# Side-chain replacements in a nanobody against acylphosphatase

Target, acylphosphatase from Azovibrio restrictus: MKSETMHLLISGLVQGVGYRASLQREATARHIEGWVRNLASGQVEALVCGTPFAIDSLLDWARQGPPGARVDEIGCEPSSASVPPGYGFQVHPSP

Starting nanobody: QVQLQESGGGLVQAGGSLRLTCALSERTFFNYVLGWFRQPPGKEREFVASLAPTGYLAHYTDSVKGRFTISRDNAENTLYLQMNSLKTEDTAVYYCAAVRLSRPFIEETIDYWGQGTQVTVSS

The site comprised a helical stretch of the target, from Pro52 to Gln64, and neighbouring strands carrying Glu4, Met6 and Val71 to Pro78. The nanobody's CDR2 loop lay against the helix, CDR1 met the strands, and CDR3 reached both. Numbering is sequential along each chain and follows no antibody scheme.

All structures, and all gains or losses in binding, were computed rather than measured. Each mutant was made from, and compared with, the best design so far, called the template.

## 1. N31D and S102P

Predicted affinity was lower with N31D in CDR1 and S102P in CDR3. Binder Asn31 had hydrogen-bonded to the backbone of target Cys76, whereas Asp only rested against target Gly75, perhaps because a carboxylate cannot donate a hydrogen bond. Proline reached target Arg63 and Ile74 but gave up serine's bond to the target Asp72 backbone. The starting design remained the template.

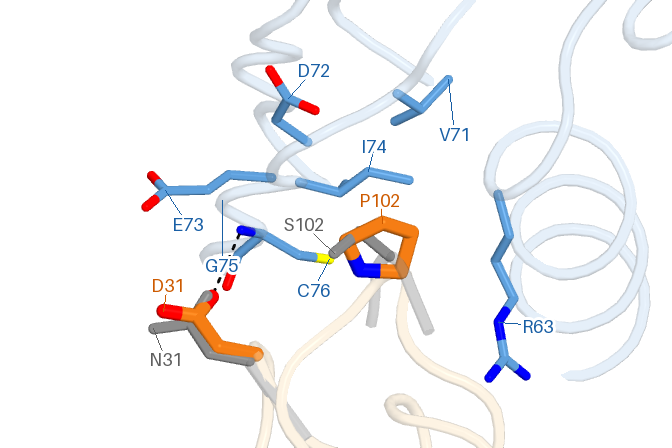
S102P and N31D near target Arg63 and Val71 to Cys76, with old side chains gray, new ones orange and target residues blue. Only one of the repeated predictions is pictured each time, with dashes for its possible hydrogen bonds; the discussion ignores those that don't recur across predictions.

## 2. Y56R, L57F and S102G

The mutant carrying Y56R, L57F and S102G underperformed badly in silico and had no reliable binding pose. In the template, binder Tyr56 and Leu57 both lay against target Phe53, while binder Ser102 touched target Val71 to Glu73. Disturbing both patches may have been too much.

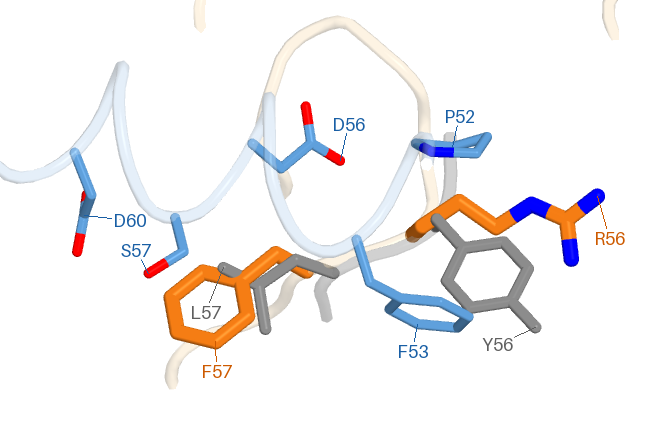
Y56R and L57F beside target Pro52, Phe53 and Asp56.

## 3. S102A and P104E

Together, S102A and P104E raised predicted affinity, giving a new template. Alanine kept the packing on target Val71, Asp72 and Glu73 without serine's hydrogen bond, so the hydroxyl seemed dispensable. Binder Pro104 had made no stable contact, and Glu only grazed target Arg63, although their opposite charges may have helped.

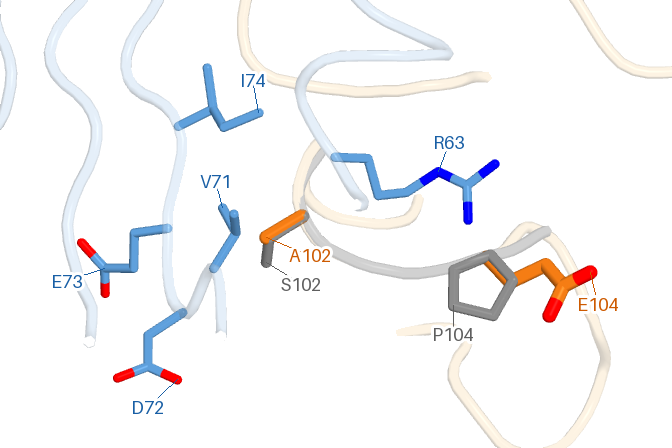
S102A and P104E near target Arg63 and Val71 to Ile74.

## 4. T54S and L101V

Predicted affinity fell sharply with T54S and L101V. Binder Thr54 had packed on target Pro52, Ile55 and Asp56. Serine, lacking the methyl group, kept the hydrogen bonds to Asp56 but lost the bond to the Pro52 backbone and packed only on Pro52. Binder Val101 touched target Ile74 as leucine had, making position 54 the likelier cause.

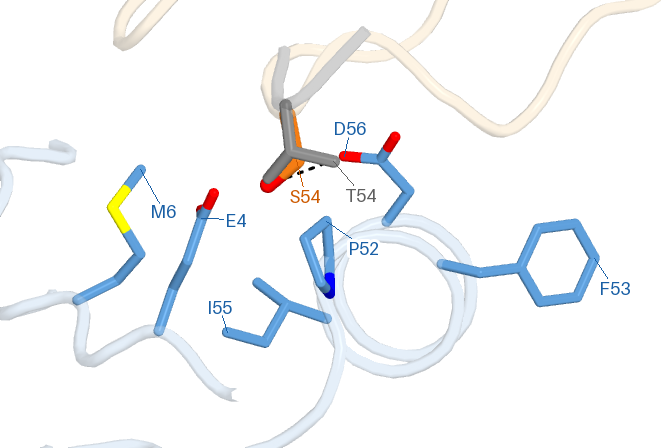
T54S beside target Pro52, Ile55 and Asp56.

## 5. F30L, T54I and A102G

Combining F30L, T54I and A102G gave much lower predicted affinity. Binder Leu30 touched only target Pro78, where Phe had also reached Met6. Binder Ile54 packed on target Met6, Pro52 and Ile55 but lacked threonine's hydrogen-bonding hydroxyl, and binder Gly102 scarcely met the strand. New hydrogen bonds elsewhere, including binder His59 to target Asp60, evidently did not compensate.

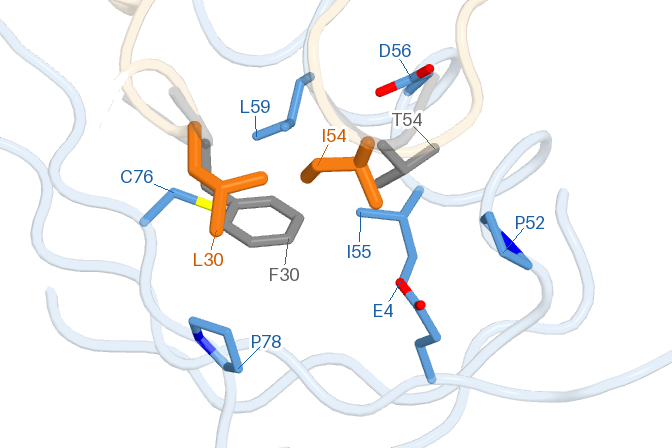
T54I and F30L with target Pro52, Ile55, Asp56, Cys76 and Pro78.

## 6. A52G, R103N and I106T

The mutant with A52G, R103N and I106T outperformed the template in silico and took its place. Binder Gly52 largely gave up alanine's contact with target Asp56. Binder Arg103 had bonded to the target Asp72 backbone, whereas Asn103 bonded through its own backbone to target Arg63. Binder position 106 had no lasting contact before or after.

Elsewhere, binder Leu57 reached target Ser57 and binder Glu104 hydrogen-bonded to target Gln64. Removing a positive charge near Arg63 may have helped, but no replacement was tested alone.

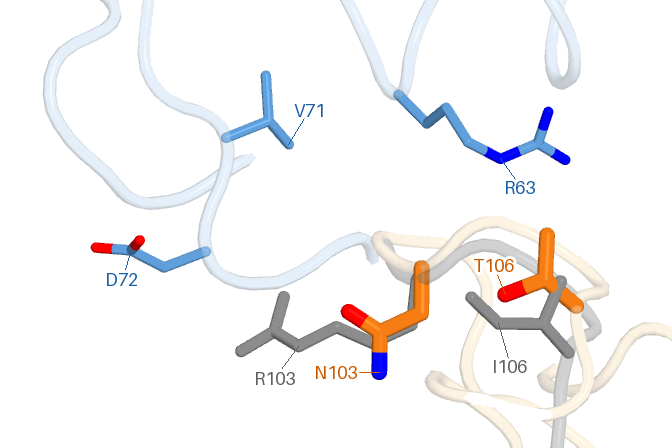
R103N and I106T with target Arg63, Val71 and Asp72.

## 7. A102G and E107A

With A102G and E107A, predicted affinity dropped steeply. Alanine's methyl group had packed on target Val71 to Glu73, which glycine only brushed, and glycine may also have loosened the loop. Binder position 107 had no stable contact in either form. The binder also lost Tyr56's packing on target Phe53 and Glu104's bond to target Gln64.

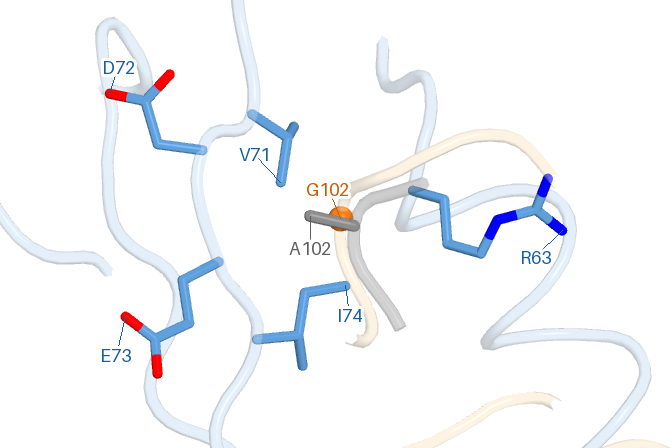
A102G beside target Arg63 and Val71 to Ile74.

## 8. G52V and Y56V

The CDR2 pair G52V and Y56V underperformed by a wide margin in silico. Binder Val52 packed on target Asp56, which glycine had hardly touched, and binder Val56 kept tyrosine's contacts with target Pro52, Phe53 and Asp56. Binder Ala102 lost touch with target Asp72, but the contacts did not explain so large a drop.

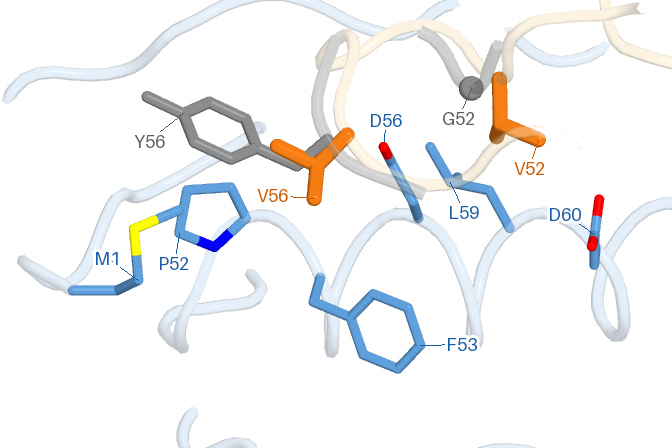
Y56V and G52V near target Pro52, Phe53, Asp56 and Leu59.

## 9. G55D and A102G

Predicted affinity was far lower for G55D with A102G, and no dependable pose emerged. Binder Gly55 had lain at the edge of target Asp56, so an aspartate there may have brought like charges together. Position 102 again lost the methyl group that had met the target strand.

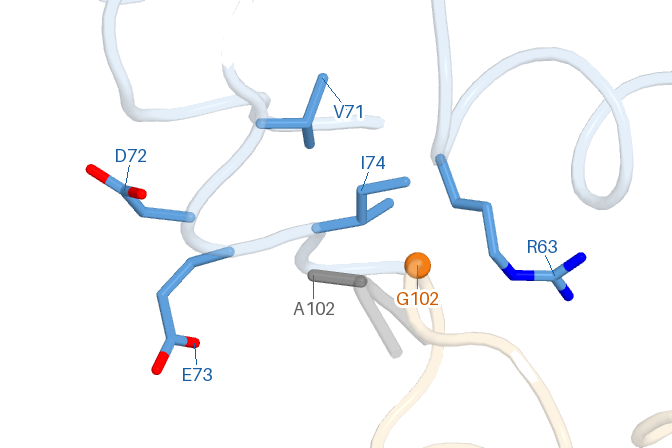
A102G, laid onto the template's pose, beside target Arg63 and Val71 to Ile74.

## 10. G55N, Y56F and L101F

G55N, Y56F and L101F together greatly lowered predicted affinity, leaving the pose uncertain. They added a side chain near target Asp56, removed the hydroxyl from the ring lying on target Pro52 and Phe53, and enlarged the residue facing target Ile74. Crowding was plausible, but its source could not be located.

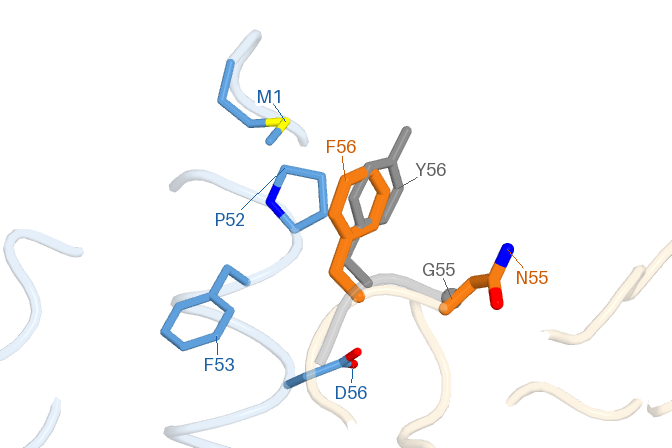
Y56F and G55N beside target Pro52, Phe53 and Asp56.

## 11. F30W, V99A and E107A

Predicted affinity was higher with F30W, V99A and E107A, and this mutant became the template. Binder Phe30 had packed on target Met6 and Pro78. Tryptophan, with its larger ring and NH donor, also covered target Cys76 and Glu77 and hydrogen-bonded to the Cys76 backbone. Binder positions 99 and 107 made no lasting contacts, so Trp30 was the likeliest contributor. E107A's presence here also pointed to A102G as the problem in mutant 7.

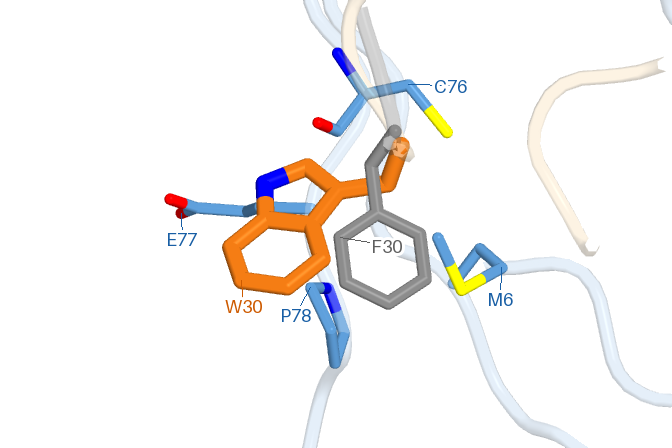
F30W against target Met6, Cys76, Glu77 and Pro78.

## 12. G55K, L57N and A102I

The G55K, L57N and A102I mutant fell far short of the template in silico, with no credible pose. Binder Leu57 had packed on target Phe53, Asp56 and Ser57, a role for which polar Asn seemed ill suited. Lysine and isoleucine added bulk where glycine and alanine had sufficed, beside target Asp56 and Val71 to Glu73 respectively.

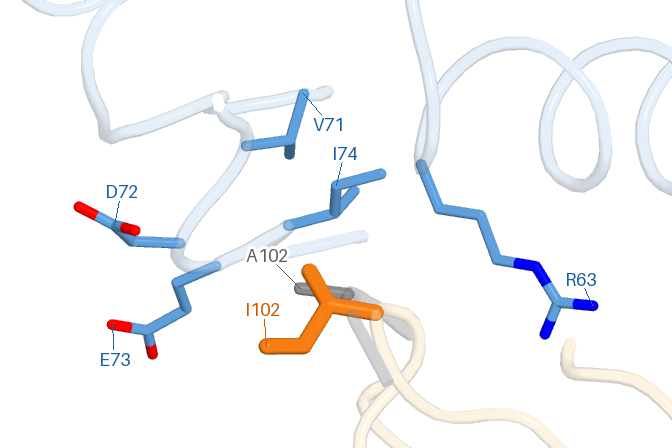
A102I beside target Arg63 and Val71 to Ile74.

## 13. N31V, L57R and N103D

A large fall in predicted affinity followed N31V, L57R and N103D, and the complex could not be modelled reliably. Valine could not reproduce binder Asn31's side-chain hydrogen bonding, and arginine put a charge where leucine had met target Phe53. Binder Asn103 had bonded to target Arg63 through its backbone, leaving the effect of Asp unclear.

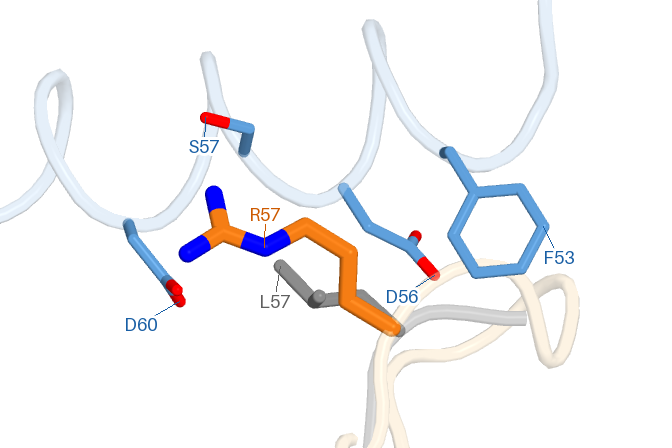
L57R, laid onto the template's pose, near target Phe53, Asp56, Ser57 and Asp60.

## 14. T54S and A102G

Pairing T54S with A102G made predicted affinity much lower. Each removed a methyl group: binder Ser54 again lost target Ile55 and the bond to the Pro52 backbone, while binder Gly102 only skimmed the strand. Binder Trp30 also lost target Cys76 and Glu77. A salt bridge from binder Arg100 to target Glu73 and a backbone bond from binder Gly55 to target Asp56 did not offset this.

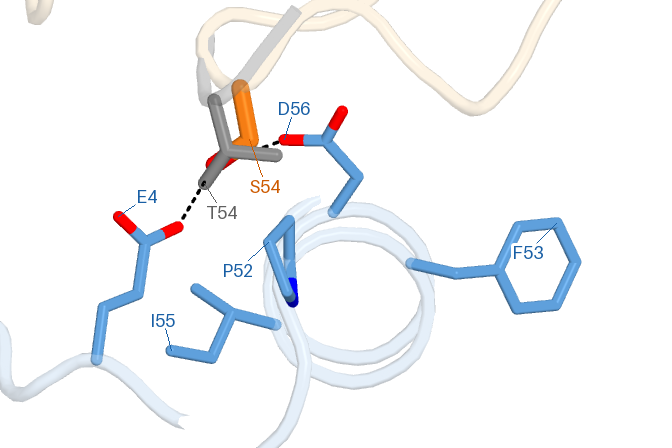
T54S with target Pro52, Phe53, Ile55 and Asp56.

## 15. N31S, Y56E and E104T

In silico, the N31S, Y56E and E104T mutant underperformed heavily. Binder Ser31 lost asparagine's bond to target Cys76, and neighbouring Trp30 lost its hold on target Cys76 and Glu77. Binder Thr104 no longer bonded to target Gln64 and hardly reached Arg63. Binder Glu56 kept tyrosine's contacts but placed a negative charge near target Asp56, a possible further cost.

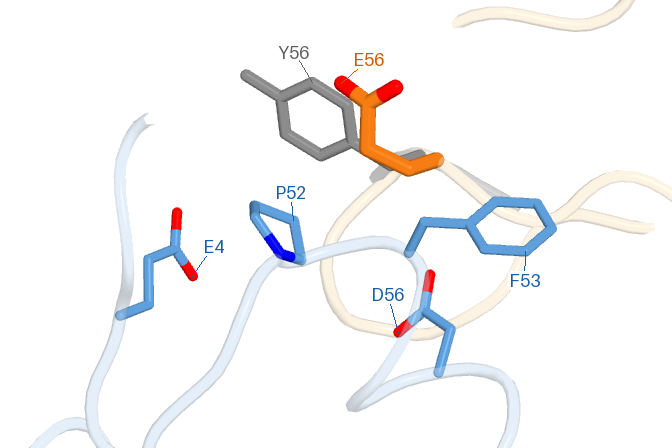
Y56E near target Glu4, Pro52, Phe53 and Asp56.

## 16. Y56N, L101W and E104A

Predicted affinity was far lower with Y56N, L101W and E104A, and the pose was unresolved. Binder Leu101 had packed on target Ile74 and Cys76, where tryptophan may not have fitted. The other replacements removed the ring facing target Phe53 and the carboxylate that had bonded to target Gln64.

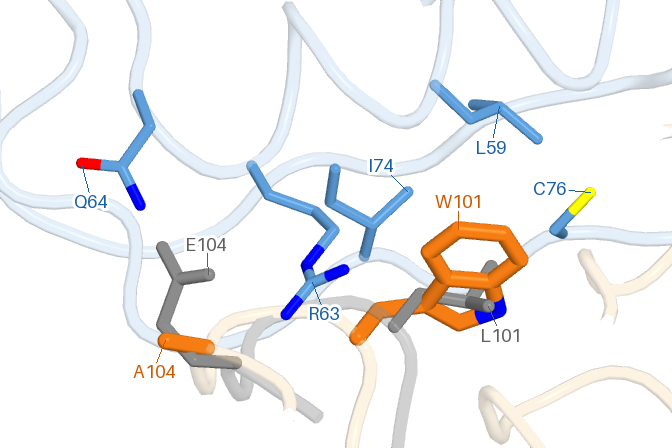
L101W and E104A with target Leu59, Arg63, Gln64, Ile74 and Cys76.

## 17. N31Y and L101D

N31Y with L101D sharply reduced predicted affinity and yielded no trustworthy pose. Tyrosine put a bulky ring in place of the binder residue bonded to the target Cys76 backbone. Aspartate introduced a charge against nonpolar target Ile74 and Cys76, probably a poor match.

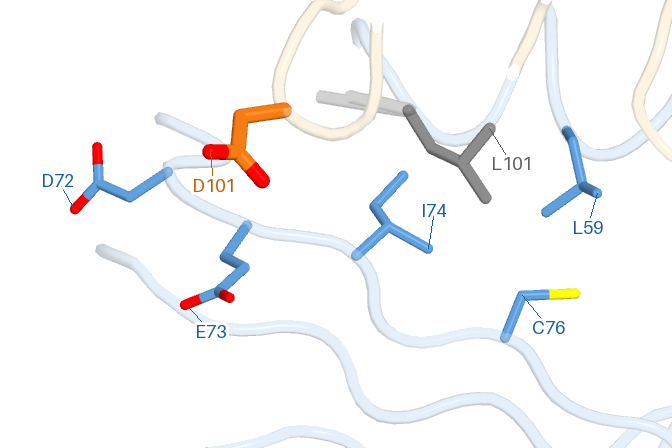
L101D, laid onto the template's pose, near target Leu59, Ile74 and Cys76.

## The best design

Mutant 11 was best overall, with a confidently modelled interface and much higher predicted affinity than the start. It carried F30W, A52G, V99A, S102A, R103N, P104E, I106T and E107A.

Final sequence: QVQLQESGGGLVQAGGSLRLTCALSERTFWNYVLGWFRQPPGKEREFVASLGPTGYLAHYTDSVKGRFTISRDNAENTLYLQMNSLKTEDTAVYYCAAARLANEFTAETIDYWGQGTQVTVSS

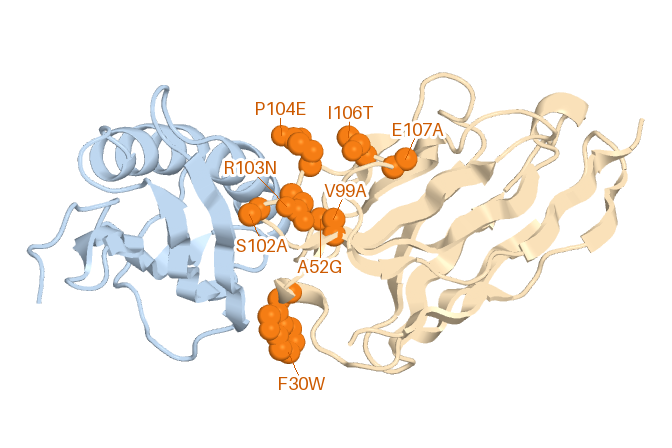
The final complex, with the target pale blue, the binder pale orange and side chains that differ from the start as orange spheres.

## What this target wants from a binder

Replacements always came in groups, so preferences at single positions were inferred. In CDR1, the predictions favored a large aromatic, Trp30, over target Met6 and Cys76 to Pro78, with Asn31 hydrogen-bonding to the Cys76 backbone.

In CDR2, they favored binder Thr54, supplying both hydroxyl and methyl, and Tyr56 and Leu57 against target Phe53. The backbones of these residues bonded to target Asp56, with glycines at binder positions 52 and 55 nearby. Binder Pro53 and His59, never varied, met target Leu59 and Asp60.

In CDR3, they favored a medium-sized hydrophobic side chain, Leu101, on target Ile74 and Cys76, and a small one, Ala102, on target Val71 to Glu73. Binder Asn103 and Glu104 engaged target Arg63, with Glu104 also bonding to Gln64.

The predictions argued against glycine or bulk at binder position 102, any side chain at 55, and charge or large rings at 57 and 101. Every mutant that replaced binder Asn31, Thr54 or Tyr56 also had lower predicted affinity.